The starting design is a nanobody that sits mainly against loops of its target, the damage-inducible protein DinB from Rhodobacterales. Binding predictions here come from computation, as do the structures, and none has been measured.

Target sequence, possibly one domain of the protein: MISAEYCRLMARYNSWQNGSLVTAADGLTNADRWKDRGAFFQSIAATLNHLYWADALMLERLKGNPRPEDNIRHSLTSPSDWDEFKTLRSQRNEEIEDWAAQLRDVELCGMLAWYPGDGSTRIEKPKALCAIELFNHQTHHRGQIHAMLTAAGARPEATDLSMLP

Starting nanobody: QVQLVESGGGLVQAGGSLRLSCAASGRTDSINVMGWFRQAPGKEREFVAVVFVRIGMTDYAHSVKGRFTISRDNAKNTVYLQMNSLKPEDTAVYYCAVAYVIKPYDEMDYWGQGTQVTVSS

Co-folded model of the target and the binder:
Amino acid sequence: MISAEYCRLMARYNSWQNGSLVTAADGLTNADRWKDRGAFFQSIAATLNHLYWADALMLERLKGNPRPEDNIRHSLTSPSDWDEFKTLRSQRNEEIEDWAAQLRDVELCGMLAWYPGDGSTRIEKPKALCAIELFNHQTHHRGQIHAMLTAAGARPEATDLSMLP
Amino acid sequence: QVQLVESGGGLVQAGGSLRLSCAASGRTDSINVMGWFRQAPGKEREFVAVVFVRIGMTDYAHSVKGRFTISRDNAKNTVYLQMNSLKPEDTAVYYCAVAYVIKPYDEMDYWGQGTQVTVSS
Repeated sequence: MISAEYCRLMARYNSWQNGSLVTAADGLTNADRWKDRGAFFQSIAATLNHLYWADALMLERLKGNPRPEDNIRHSLTSPSDWDEFKTLRSQRNEEIEDWAAQLRDVELCGMLAWYPGDGSTRIEKPKALCAIELFNHQTHHRGQIHAMLTAAGARPEATDLSMLP
Repeated sequence: QVQLVESGGGLVQAGGSLRLSCAASGRTDSINVMGWFRQAPGKEREFVAVVFVRIGMTDYAHSVKGRFTISRDNAKNTVYLQMNSLKPEDTAVYYCAVAYVIKPYDEMDYWGQGTQVTVSS
């Protein structure tokens, strides 16, 4: 079981690390951000887009929306404009922190339910598990992005959670 | 070089169904994105659906999600678009397109000649 304070810590870590990777990617050309580098989603840009939309969907589930895909569409290729992406990513980071700031421990004892966008049957999972998945999924894909960035000669910040300010 | 041949277009009444096919030939082993776009008269070409070949993910325009299904036959290098619950606003020339890498949809590498879909009320 996790606490609301764990979620607040991890939301701050996510904002720090997302900012680090965005700053490193900002130093690349747009062509370099979209270059196929062999990752699961091929490129830095596509993987960043995946994370942005996955965060949007997971956060809506955590807020109690059972049909987040009615209004949120995952895309590997949108936004295509880098300045727009930077703005949207920063706003999403703040939304995750705001969610964590309002979270109470008792809310993590319950269940979430939602309907997958593919029309399959209703899914029900512990809210605490869904919160862990948000942060774990972020860290997983940030590892892919970090590897691509360092291979491209960029230098993200340190990643140690214990170094979080 | 990749050549793309669409088929399956035609006239259908509103609420009906059509299945489009796109056969790819030539250098197909490096294709990573296959999909469908459409252009109605007087409008810009718009995204409809794609499949990301190696990872198996799909993406749909909001206007067609739940009604259209993209699928692929690996053995035949063919992508399909099953169009159900068709509406007059779906009337357009439908184009098949492919890309070697995942990238913004306005930068697809090869395009077919298109097939007309007309939905009557």

Numbering is sequential along each chain, with no antibody scheme applied. In the binder's CDR2, Phe52 rests on the target's Leu76, Ile55 covers its Phe40 and Phe41, and Met57 also meets its Phe41. The binder's Asp59 and framework Lys65 form salt bridges with the target's Arg73 and Glu69, respectively.

In CDR3, Ile102 lies against the target's Gln42 and Leu76, with a backbone hydrogen bond to Gln42. Pro104 sits by the target's Trp34 and Ser80, and Tyr105 by its Thr77. Each mutant below is built from, and compared with, the parent sequence, meaning the best design so far.

Problem: What do K103A and P104S do in CDR3?

Solution: The mutant ranks far lower. In the parent sequence, Lys103 only grazes the target's Trp34 and Thr77, while Pro104 presses against the target's Trp34 and Ser80. Proline restricts the backbone, so replacing it may loosen the loop, but the mutant has no reliable pose to check this against.

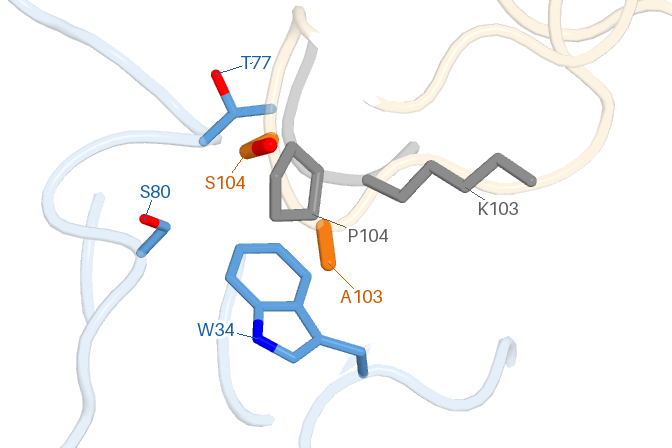
P104S and K103A laid onto the parent's pose near target Trp34, Thr77 and Ser80, with old side chains gray, new ones orange and target residues blue. In every panel, a dashed line is a polar contact in that particular model; some don't hold up in repeat predictions, and the text doesn't count them.

Problem: How does M57T in CDR2 fare with P104F in CDR3?

Solution: Binding is predicted to be much weaker, and the binder cannot be placed with confidence. Threonine has less reach than the methionine that met the target's Phe41. Phenylalanine puts a bulky ring beside the target's Trp34 and gives up proline's rigidity. Either edit could be responsible.

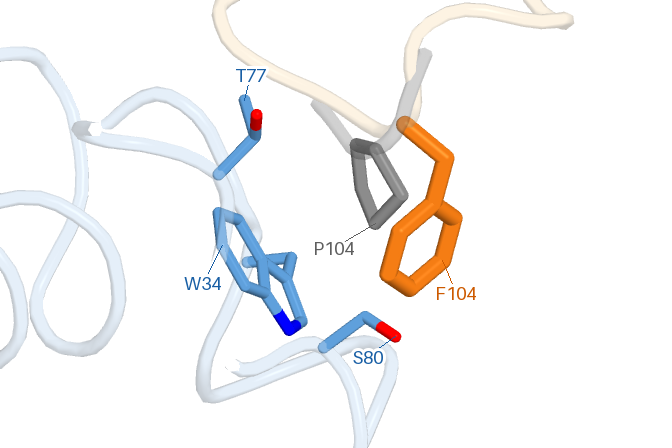
P104F beside target Trp34, Thr77 and Ser80.

Problem: What happens when CDR3 takes P104I and Y105W?

Solution: The pair is expected to hurt badly. Both side chains grow, one where proline met the target's Trp34 and Ser80, the other where tyrosine met its Thr77. No dependable pose emerges, so crowding and a changed loop shape remain guesses.

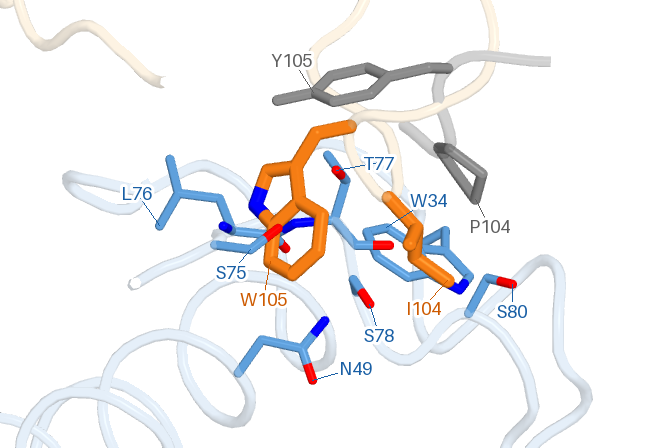
P104I and Y105W laid onto the parent's pose, with target Trp34, Leu76, Thr77, Ser80 and nearby residues.

Problem: How do F52V, I102L and Y105S work together?

Solution: The modelled interaction gets far weaker, leaving the pose uncertain. The edits remove the aromatic rings that lay against the target's Leu76 and Thr77, and reshape the side chain between its Gln42 and Leu76. Lost surface is a plausible cause, though the edits cannot be separated.

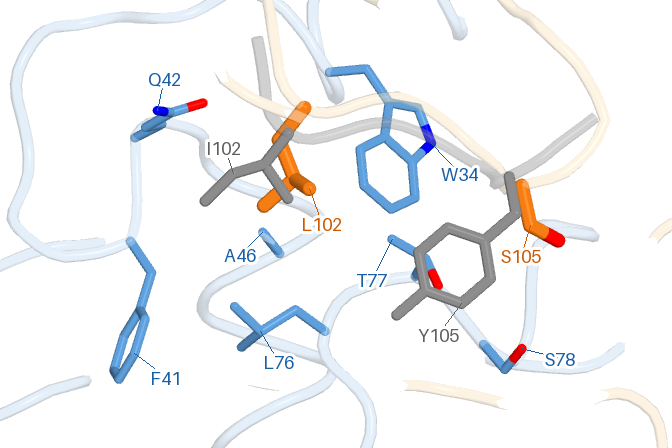
I102L and Y105S among target residues including Gln42, Leu76 and Thr77.

Problem: What about N32F in CDR1 with V101T in CDR3?

Solution: This mutant ranks higher and becomes the parent sequence. Asn32 only brushed the target's Gln42, whereas Phe32 lies against it, offering a broad face to the glutamine side chain. Thr101, like valine before it, stays at the fringe of the target's Asp36 and Gln42.

Elsewhere, Ile102 gains contact with the target's Ala46, Lys65 loses its salt bridge, and Pro104 eases away from the target's Trp34 and Ser80. The new ring is the more obvious explanation for the gain, but the threonine may contribute.

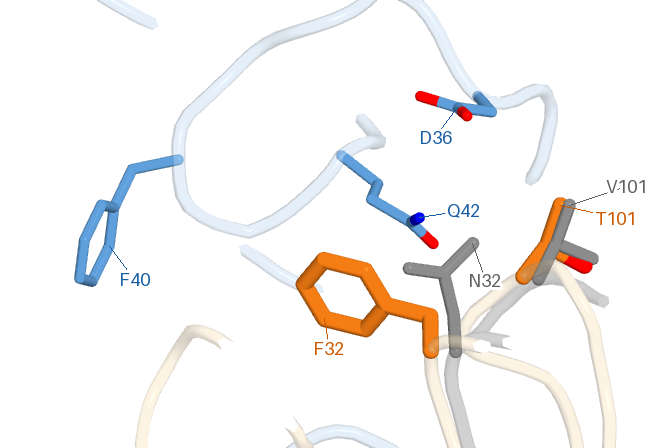
V101T and N32F near target Asp36, Phe40 and Gln42.

Problem: Where do P104N and Y105F leave the design?

Solution: It is predicted to bind more weakly. Asn104 hydrogen-bonds to and rests against the target's Ser80, which proline now only skims, and Phe105 keeps the contact with the target's Thr77. Met57 and Asp59 also gain contacts, although the binder's Tyr60 loses a backbone hydrogen bond to the target's Arg73. The contacts do not clearly explain the drop; losing proline's constraint may outweigh the new bond.

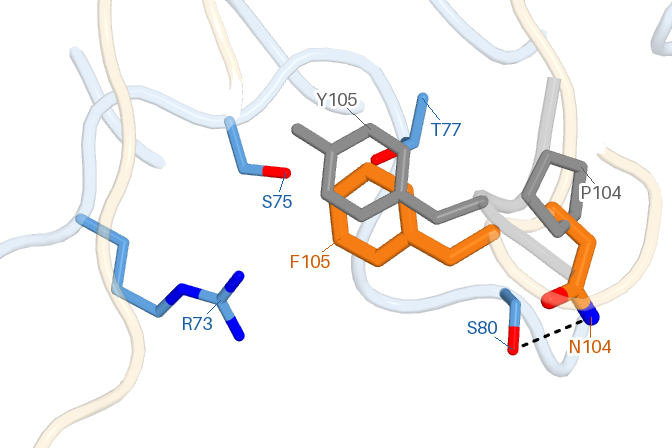
P104N and Y105F with target Arg73, Ser75, Thr77 and Ser80.

Problem: What is the effect of F52Q in CDR2 plus Y100L in CDR3?

Solution: The ranking falls a long way, and no trustworthy pose remains. Polar glutamine is probably a poorer partner for the target's Leu76 than phenylalanine was. Tyr100 bonded to the target's Gln42 through its backbone, which leucine could also do, so any cost there may be indirect.

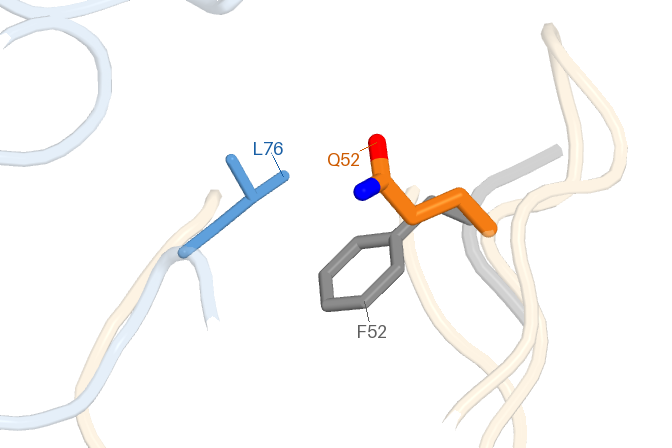
F52Q next to target Leu76.

Problem: How does the binder respond to F52W and T101K?

Solution: The modelled interaction gets weaker. Trp52 still covers the target's Leu76, and Lys101 makes a salt bridge to the target's Asp36, which threonine hardly reached. Asp59 and Lys65 gain hydrogen bonds to the target's backbone at His74 and Glu69. These contacts do not account for the loss, though exposed salt bridges often contribute little because water competes for both charges.

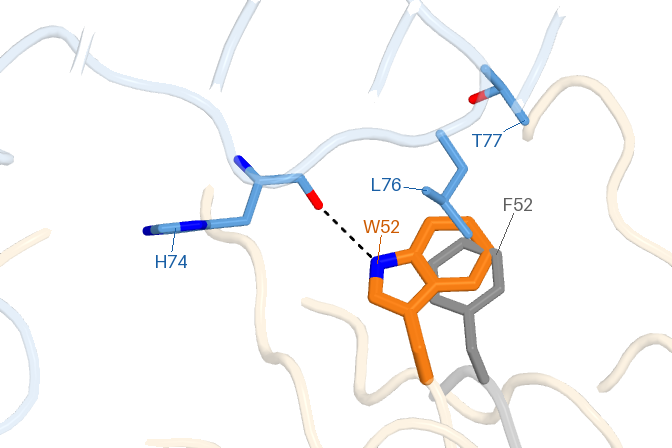
F52W beside target His74, Leu76 and Thr77.

Problem: What follows from F32Y, K103E and Y105D?

Solution: Much weaker binding is predicted, with no settled pose. The ring at the target's Gln42 gains a hydroxyl, the charge near its Trp34 is reversed, and a short acid replaces the ring on its Thr77. Acidic side chains are costly to pull out of water and may suit this uncharged patch poorly.

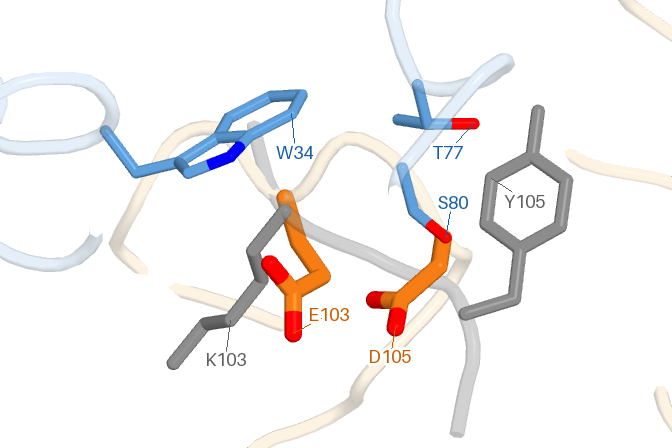
Y105D and K103E laid onto the parent's pose near target Trp34, Thr77 and Ser80.

Problem: What if CDR2 takes both F52W and I55M?

Solution: The mutant ranks far lower, and its placement is doubtful. A larger ring now stands where Phe52 met the target's Leu76, and flexible methionine replaces the branched isoleucine on the target's Phe40 and Phe41. Both remain hydrophobic, which suggests that shape matters here too.

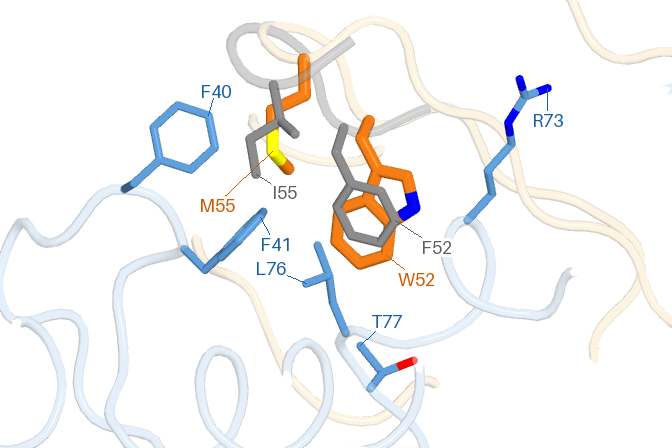
I55M and F52W among target residues including Phe40, Phe41 and Leu76.

Problem: How does F32H combine with F52Y?

Solution: The combination is expected to help, and both edits enter the parent sequence. Tyr52 keeps a ring against the target's Leu76 and adds a hydrogen bond to that residue's backbone, something phenylalanine's side chain cannot do. His32 makes only light contact with the target's Gln42, where Phe32 sat snugly.

The binder's Phe47 and Asp59 settle against the target's Arg73, and Met57 against its Leu76, while Ile102 loses the target's Phe41 and Ala46. The tyrosine hydroxyl is the likeliest source of the gain, although it is not tested alone.

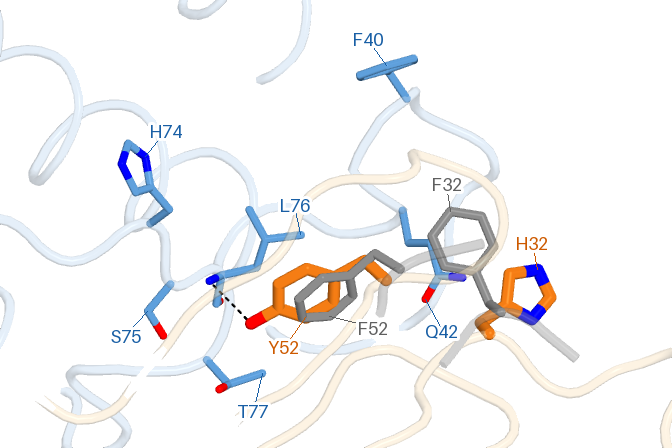
F52Y and F32H with target residues including Gln42 and Leu76.

Problem: What do T58S in CDR2 and I102L in CDR3 bring?

Solution: This mutant ranks lower. Ser58 stays at the edge of the target's His74, as threonine did. Leu102 still meets the target's Gln42 and Leu76, but its backbone hydrogen bond to Gln42 is gone. Pro104 also leaves the target's Trp34, and Tyr105 loses both its hydrogen bond and its packing with the target's Thr77. CDR3 seems less well seated in this combination.

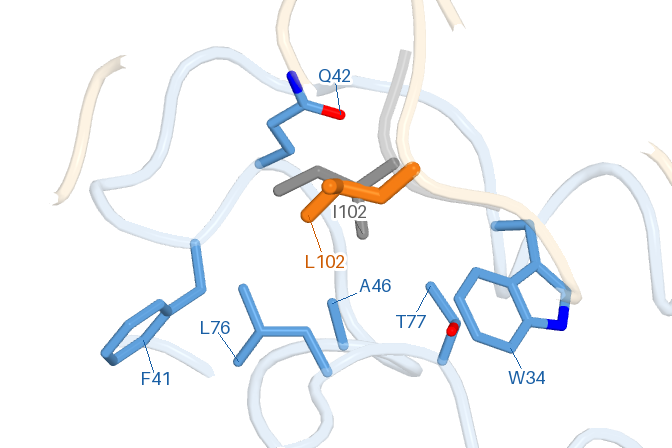
I102L among target residues including Trp34, Gln42, Leu76 and Thr77.

Problem: How do I55M and D59A play out in CDR2?

Solution: They are expected to hurt. Asp59 lay along the target's Arg73, His74 and Ser75, forming a salt bridge with the arginine and a hydrogen bond to the histidine's backbone. Ala59 retains only the Ser75 contact.

Met55 keeps the target's Phe40 and Phe41 and also reaches its Leu76. Tyr52 gains hydrogen bonds to the target's Thr77, and Lys65 meets its Asp70. These additions apparently fail to replace the aspartate's network.

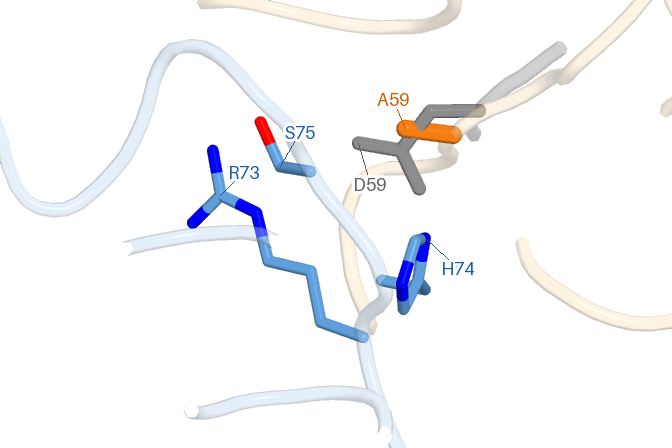
D59A beside target Arg73, His74 and Ser75.

Problem: What comes of Y52R, T58A and Y105R?

Solution: The modelled interaction weakens sharply, and no convincing pose is found. Flexible, charged arginines replace the tyrosines that both contacted and hydrogen-bonded to the target's Leu76 and Thr77. Thr58 had little contact with the target's His74 to lose. Charge against the leucine is a reasonable suspect.

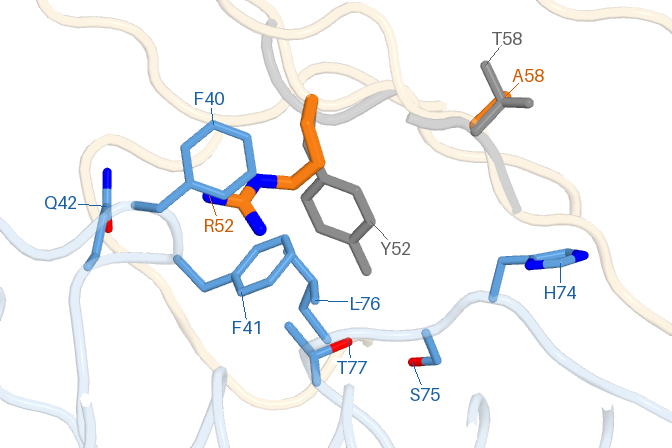
Y52R and T58A laid onto the parent's pose, with target residues including His74, Leu76 and Thr77.

Problem: What is the result of H32F, I102L and Y105K?

Solution: The mutant is predicted to bind more tightly, and its edits are kept. Phe32 restores close contact with the target's Gln42. Leu102 holds the target's Gln42 and Leu76, extends to its Thr77, and this time keeps the backbone hydrogen bond, so leucine does not necessarily break it.

Lys105 only grazes the target's Thr77 and Ser80, giving up tyrosine's hydrogen bond, and Pro104 loses the target's Ser80. In exchange, the binder's Asp106 bonds to the target's Thr77, and Tyr100 regains its backbone bond to the target's Gln42. The gain may reflect a reseating of the whole loop.

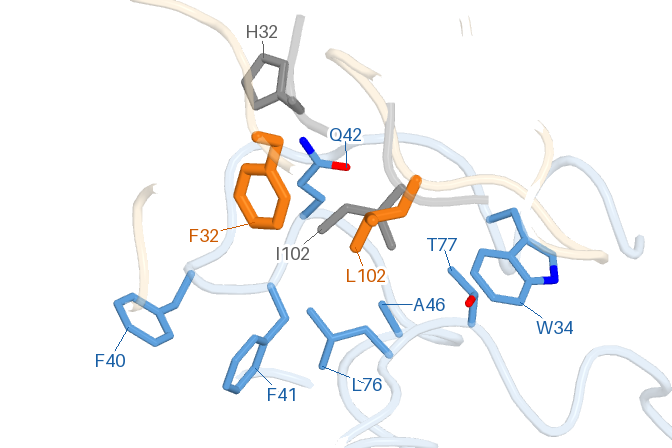
I102L and H32F among target residues including Gln42, Leu76 and Thr77.

This last mutant is the best overall. Carrying N32F, F52Y, V101T, I102L and Y105K, it ranks far higher than the starting design, and its interface is predicted with confidence.

Final nanobody: QVQLVESGGGLVQAGGSLRLSCAASGRTDSIFVMGWFRQAPGKEREFVAVVYVRIGMTDYAHSVKGRFTISRDNAKNTVYLQMNSLKPEDTAVYYCAVAYTLKPKDEMDYWGQGTQVTVSS

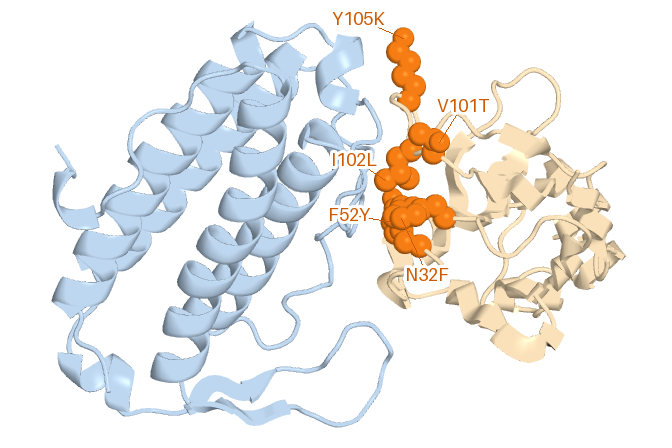
The whole final complex, with the target pale blue, the binder pale orange and the side chains that differ from the start as orange spheres.

The predictions favor a binder that grips the target's Gln42 and Leu76. At Gln42, that means a ring at binder position 32 and backbone hydrogen bonds from positions 100 and 102. At Leu76, it means Tyr52 with its ring and hydroxyl, supported by Met57 and an aliphatic side chain at 102.

Around this center, the favored binder keeps Ile55 on the target's Phe40 and Phe41, Asp59 and Phe47 at its Arg73, and Pro104 by its Trp34. The target's Thr77 takes a hydrogen bond, which Asp106 can supply in place of Tyr105.

The predictions argue against replacing Pro104, removing the acid at 59, or putting valine, glutamine, arginine or tryptophan at 52. Every mutant combines edits, so these preferences are inferences, and an added hydrogen bond or salt bridge does not guarantee a higher rank.